# Nanobody designs against UPF0235 protein HUU18_09860 from Phycisphaerae

Target sequence: MGDKSGESRGDTRPGGCRIALRVVPGSRRDSIVGWLGERLKVKIAAPPQDGRANQGVIRLLARALGVSEKSVTIINGEHMPEKVVEIAGVDPAWARQRLEGEMSRG

Starting nanobody, numbered sequentially like the target: QVQLAESGGGLVQPGGSLRLSCSASGGIDILSLVGWYRQAPGKQRELVASILIFPSGATNYADSVKGRFTISRDNVEKRVYLEMNNLKPEDTAVYYCNALRGLSDYWGQGTQVTVSS

All structures and binding outcomes here are computed predictions, with no affinity measurements behind them.

## Design 1: Leu33Arg + Ile51Leu + Phe54Trp

These replacements fall in the nanobody's CDR1 (33) and CDR2 (51 and 54). The starting design cannot be placed reliably on the target, so the old residues have no assignable contacts. The combination is predicted to be deleterious. Its placement is also uncertain, leaving no structural explanation, and the start remains the incumbent.

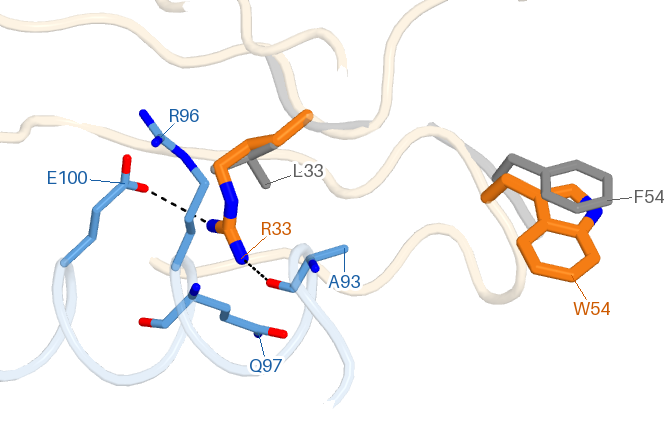
Phe54Trp and Leu33Arg near target Ala93, Arg96, Gln97 and Glu100, with the old binder overlaid on the new pose (old side chains gray, new orange, target blue). In every panel, a dashed line is a polar contact in that particular model; only those that persist from model to model count as bonds in the text.

## Design 2: Pro55Gly

Pro55, in CDR2, likewise has no known partner. Glycine brings a large predicted gain, and this design becomes the incumbent. A credible pose now emerges, although Gly55 only grazes target Glu82. The benefit probably comes from the backbone: glycine permits loop shapes that proline's ring forbids.

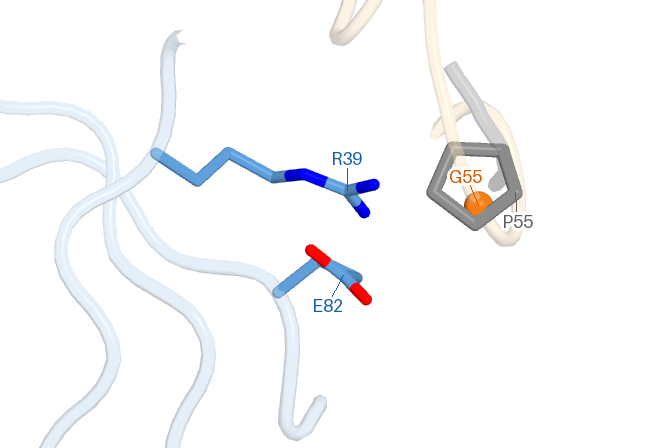
Pro55Gly, with target Arg39 and Glu82.

## Design 3: Ser32Ala + Phe54His

Ser32 in CDR1 brushes target Ala20 and Glu38, while Phe54 rests against target Ala20, Arg39 and Glu82. Predicted affinity is higher, and both replacements are kept.

Ala32 packs against target Glu38 and Arg39, hydrogen-bonding to the latter through its backbone, and His54 lies against Glu38. In CDR3, Leu100 gains contact with target Ala20 and Val84, and Gly102 pairs backbone to backbone with Ala20. Some polar contacts go, including Arg101's salt bridge to target Glu38. Smaller side chains may let the loops sit closer, but neither replacement can be credited alone.

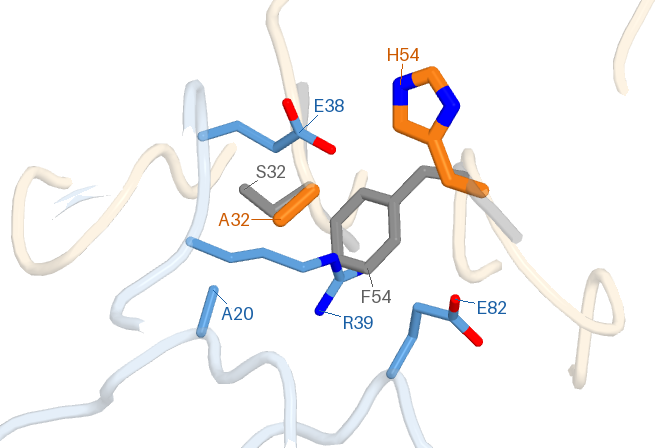
Phe54His and Ser32Ala, with target Ala20, Glu38, Arg39 and Glu82.

## Design 4: Arg101Lys

Arg101 in CDR3 lies against Glu38, in a target loop. Despite conserving the charge, lysine is predicted to be severely damaging, and the incumbent stays. Lys101 still touches Glu38, but Ala32 loses its hold on target Glu38 and Arg39. Arginine's broad, flat end may support this patch in a way that charge alone cannot.

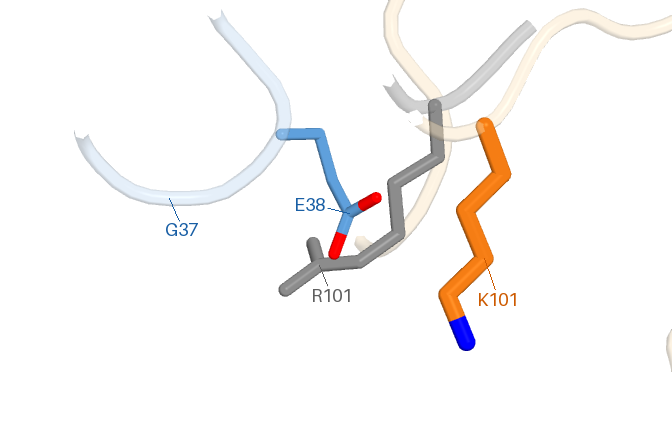
Arg101Lys, with target Gly37 and Glu38.

## Design 5: Ile30Arg + Gly102Leu + Ser104Val

Ile30 in CDR1 skims target Glu38. In CDR3, Gly102 makes backbone hydrogen bonds with the backbones of target Ala20 and Glu38, and Ser104 hydrogen-bonds to target Arg96. The result is a large predicted loss, and the set is dropped.

Arg30 remains peripheral. Leu102 leans on target Trp35 and Glu38 without the backbone pairing, Val104 has no stable partner, and the pose moves. Crowding at 102 and removal of the serine hydroxyl are both plausible causes.

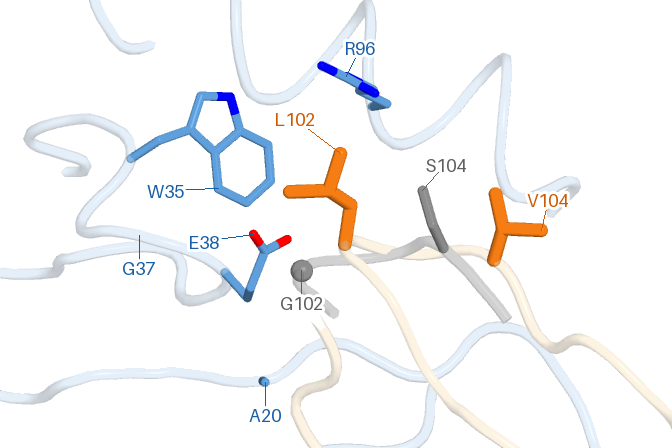
Gly102Leu and Ser104Val, with target Ala20, Trp35, Gly37, Glu38 and Arg96.

## Design 6: Leu103Met

Leu103 in CDR3 occupies a hydrophobic patch formed by target Ile19, Trp35, Ala95 and Leu99. Methionine is predicted to be neutral, so the incumbent keeps leucine. Met103 retains those partners and reaches target Arg96, while Ser104 loses its hydrogen bond to that arginine. The patch seems to accept a flexible nonpolar chain of similar size.

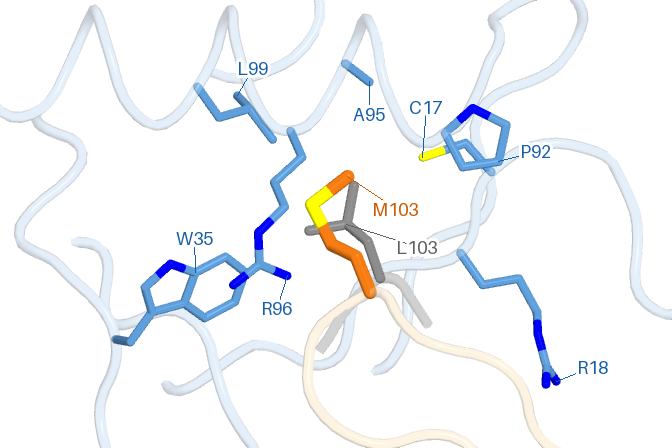
Leu103Met, with target Cys17, Arg18, Trp35, Pro92, Ala95, Arg96 and Leu99.

## Design 7: Asp29Pro + Leu31Phe

Both CDR1 residues make only glancing contact with target Glu38. Predicted affinity falls, and neither replacement is retained. Pro29 has no lasting contact, Phe31 remains marginal, and Ser104's bond to target Arg96 disappears. These contacts do little to explain the result.

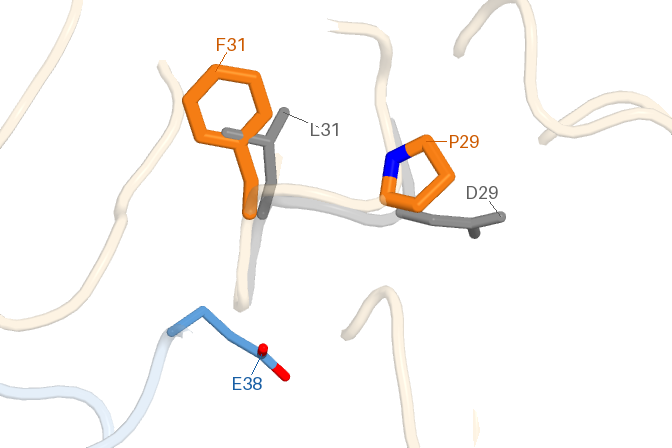
Leu31Phe and Asp29Pro, with target Glu38.

## Design 8: Gly55Met

Gly55 sits at the fringe of target Glu82. Methionine is predicted to be strongly deleterious and is discarded. It makes no closer contact, and although Leu33 and Ser50 pick up target Asn76, Ala32 and His54 lose their packing around target Glu38. As with proline, the loop may be denied a shape that glycine allows.

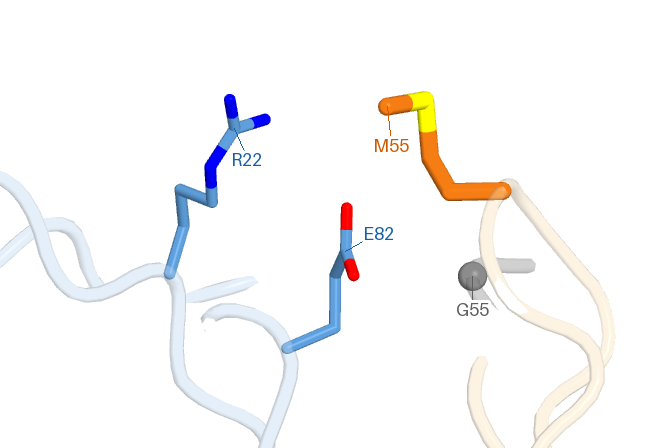
Gly55Met, with target Arg22 and Glu82.

## Design 9: Gly55Asn + Arg101Val

In the incumbent, Gly55 grazes target Glu82 and Arg101 rests on target Glu38. Together the replacements give a predicted loss and are not adopted. Asn55 hydrogen-bonds to Glu82 and Val101 still meets Glu38, but His54 and Ser104 lose their contacts with target Glu38 and Arg96, respectively. The new bond apparently cannot offset the disturbance, whichever replacement causes it.

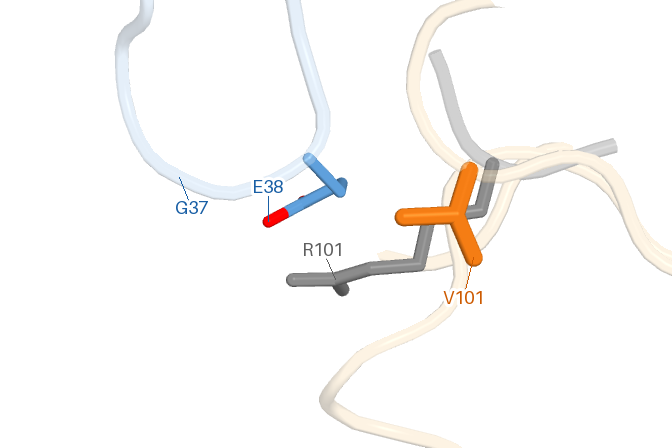
Arg101Val, with target Gly37 and Glu38.

## Design 10: Leu33Tyr + Leu100Thr + Gly102Tyr

Leu33 touches target Val84, Leu100 covers target Arg18, Ala20 and Val84, and Gly102 provides the backbone pairing. Predicted affinity is much lower, leaving the incumbent in place.

Tyr33 adds target Ile75, but Thr100 keeps only Arg18. Tyr102 lies on target Trp35 and Glu38 with the pairing gone, and the nanobody shifts. The resemblance to design 5 suggests that 102 has little room, though reduced hydrophobic cover at 100 may also matter.

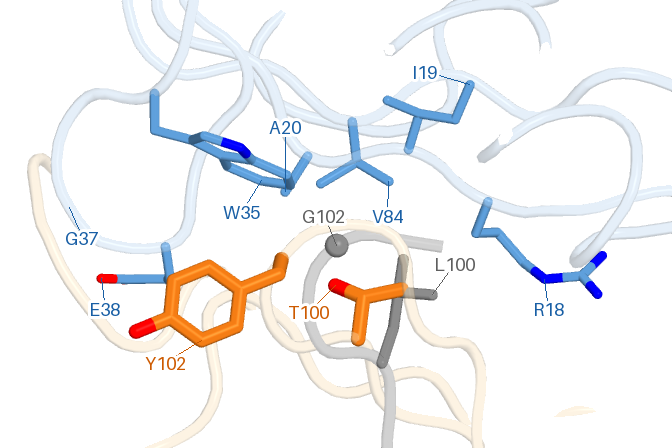
Gly102Tyr and Leu100Thr, with target Arg18, Ile19, Ala20, Trp35, Gly37, Glu38 and Val84.

## Design 11: His54Lys + Ser56Met + Asp105Tyr

In CDR2, His54 contacts target Glu38 and Ser56 contacts target Met80. Asp105 in CDR3 forms a salt bridge with target Arg18. The trio is predicted to be highly damaging and is set aside. No dependable pose remains. Removing the charge opposite Arg18 is one possible cause, but the effects cannot be separated.

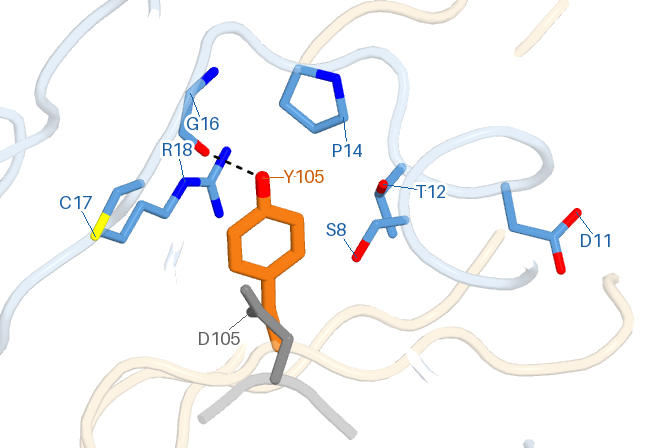
Asp105Tyr, with target Ser8, Asp11, Thr12, Pro14, Gly16, Cys17 and Arg18.

## Design 12: Leu103Phe

Leu103 sits among target Ile19, Trp35, Ala95 and Leu99. A large predicted loss follows, so leucine stays. Phe103 additionally reaches target Cys17 and Arg96, yet the pose moves and Ala32 and His54 lose their packing around target Glu38. The rigid ring is probably too bulky to fit without displacing the rest of the nanobody.

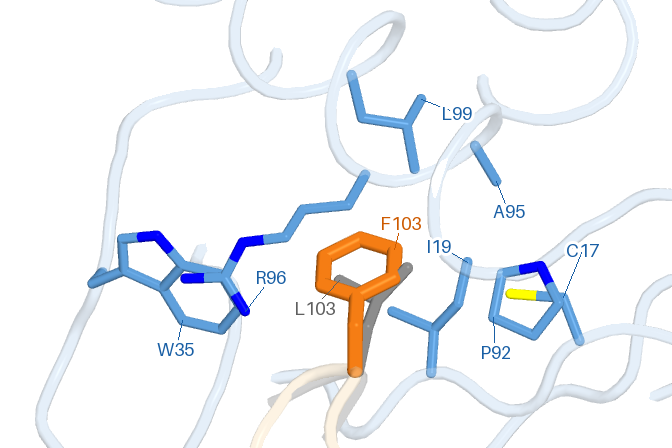
Leu103Phe, with target Cys17, Ile19, Trp35, Pro92, Ala95, Arg96 and Leu99.

## Design 13: Ile30Arg + Leu33Glu + Leu103Ile

Ile30 lies at the edge of target Glu38, Leu33 rests on target Val84, and Leu103 fills the hydrophobic patch. This combination is predicted to be advantageous and becomes the incumbent.

Glu33 keeps the Val84 contact while adding a salt bridge to target Arg18 and a hydrogen bond to target Asn76. Ile103 gains target Cys17 and Arg96 and gives up Leu99, and Arg30 stays marginal. Glutamate's match to its polar neighbors is an attractive explanation, although no design isolates it.

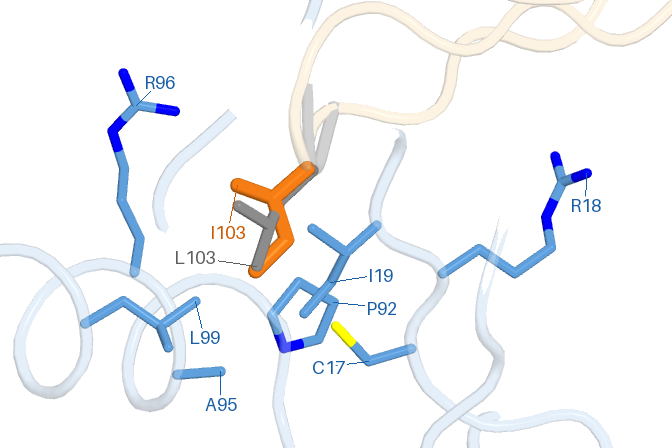
Leu103Ile, with target Cys17, Arg18, Ile19, Pro92, Ala95, Arg96 and Leu99.

## Design 14: Ala32Lys

Ala32 nestles against target Glu38 and Arg39, with a backbone hydrogen bond to Arg39. With lysine, predicted affinity drops sharply and the incumbent stands. The variant cannot be placed with confidence. A long, positive side chain probably suits neither the tight space nor the neighboring arginine.

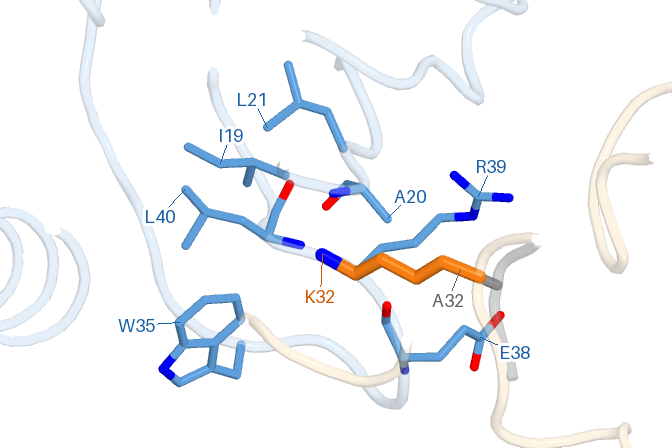
Ala32Lys overlaid on the earlier design's pose, with target Ile19, Ala20, Leu21, Trp35, Glu38, Arg39 and Leu40.

## Design 15: Ala32Ile

The same alanine, beside target Glu38 and Arg39, now becomes a branched hydrophobic residue. This is predicted to be very deleterious, and alanine is retained. Ile32 touches both residues and target Ala20, but the backbone bond is gone and the pose changes. His54 and Arg101 find new polar contacts, while Glu33 leaves target Val84 and Ser56 leaves target Met80. Since an uncharged residue also fares badly, size is the likely constraint.

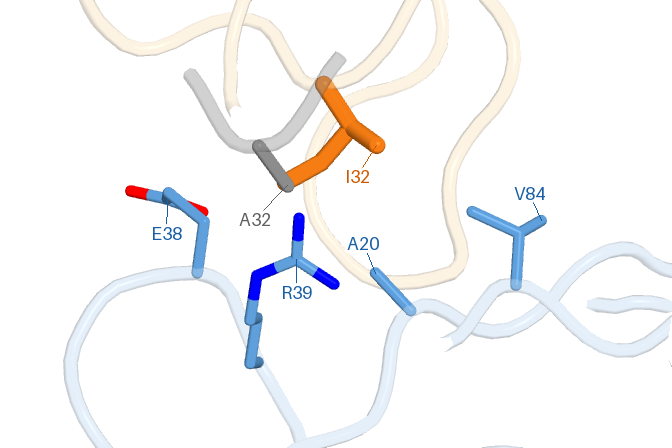
Ala32Ile, with target Ala20, Glu38, Arg39 and Val84.

## Design 16: Glu33Asp + Gly102Glu + Ile103Arg

Glu33 engages target Arg18, Asn76 and Val84, Gly102 pairs with the target backbone, and Ile103 occupies the hydrophobic patch. The set yields a predicted loss and is not carried forward.

Asp33 keeps only Val84, perhaps being too short for the polar partners. Glu102 retains a backbone bond to target Glu38 but none to Ala20. Arg103 makes backbone bonds to target Glu38 and Arg96, but packs only on Trp35. Any of these changes could contribute.

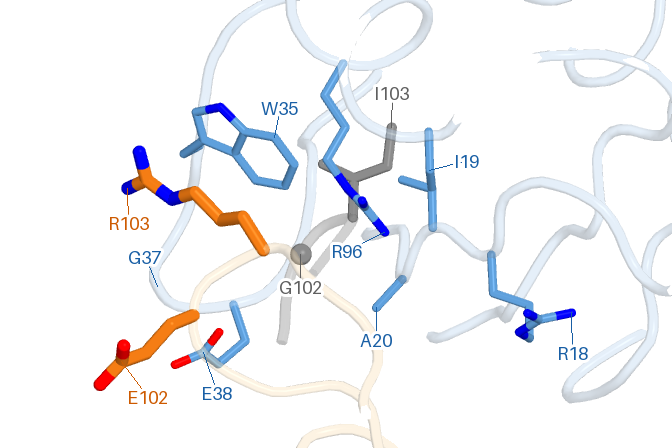
Ile103Arg and Gly102Glu, with target Arg18, Ile19, Ala20, Trp35, Gly37, Glu38 and Arg96.

## Design 17: His54Val

His54 lies against target Glu38. Valine is predicted to be beneficial and is adopted. Val54 packs on target Glu82 instead, and Leu52 takes over from Ser56 in contacting target Met80. The compact side chain may let CDR2 settle better against this part of the target.

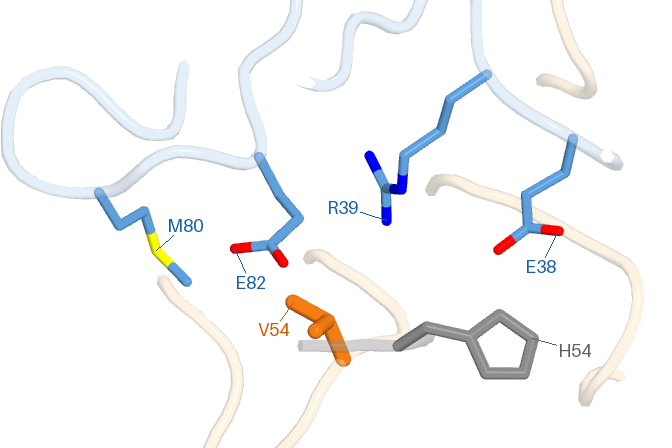
His54Val, with target Glu38, Arg39, Met80 and Glu82.

## The final design

Design 17 is the best overall, with a confidently modelled interface and much higher predicted affinity than the start. It carries Ile30Arg + Ser32Ala + Leu33Glu + Phe54Val + Pro55Gly + Leu103Ile.

Final sequence: QVQLAESGGGLVQPGGSLRLSCSASGGIDRLAEVGWYRQAPGKQRELVASILIVGSGATNYADSVKGRFTISRDNVEKRVYLEMNNLKPEDTAVYYCNALRGISDYWGQGTQVTVSS

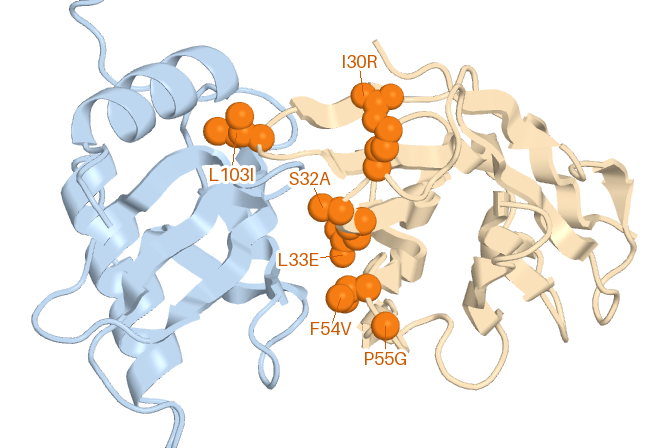
The final complex, with the target pale blue, the binder pale orange and side chains that differ from the start as orange spheres.

## What the predictions favor for this target

In CDR3, the predictions favor glycine at 102, pairing with the backbones of target Ala20 and Glu38, and a medium-sized nonaromatic, nonpolar residue at 103 against target Ile19, Trp35 and Ala95. Leu100 covers target Ala20 and Val84, Arg101 is preferred over lysine beside target Glu38, and Ser104 bonds to target Arg96.

Target Arg18 is a polar hub, met by salt bridges from the binder's Glu33 and Asp105 and hydrogen bonds from Asn98 and framework Tyr37. Nearby, the binder's Glu33, Ser50 and Ala58 backbone bond to target Asn76, and framework Asn60 bonds to the backbone of target Ile75.

Small residues are favored in the other loops: alanine at 32, valine at 54 and glycine at 55, with Leu52 covering target Met80 and Glu82. The models argue against bulk at 32, proline or methionine at 55, and phenylalanine at 103. Side chains at 102 also look unfavorable, though they were tried only in combinations. Extra local contacts are best avoided when they cost the backbone hydrogen bonds or the close fit around target Glu38 and Arg39.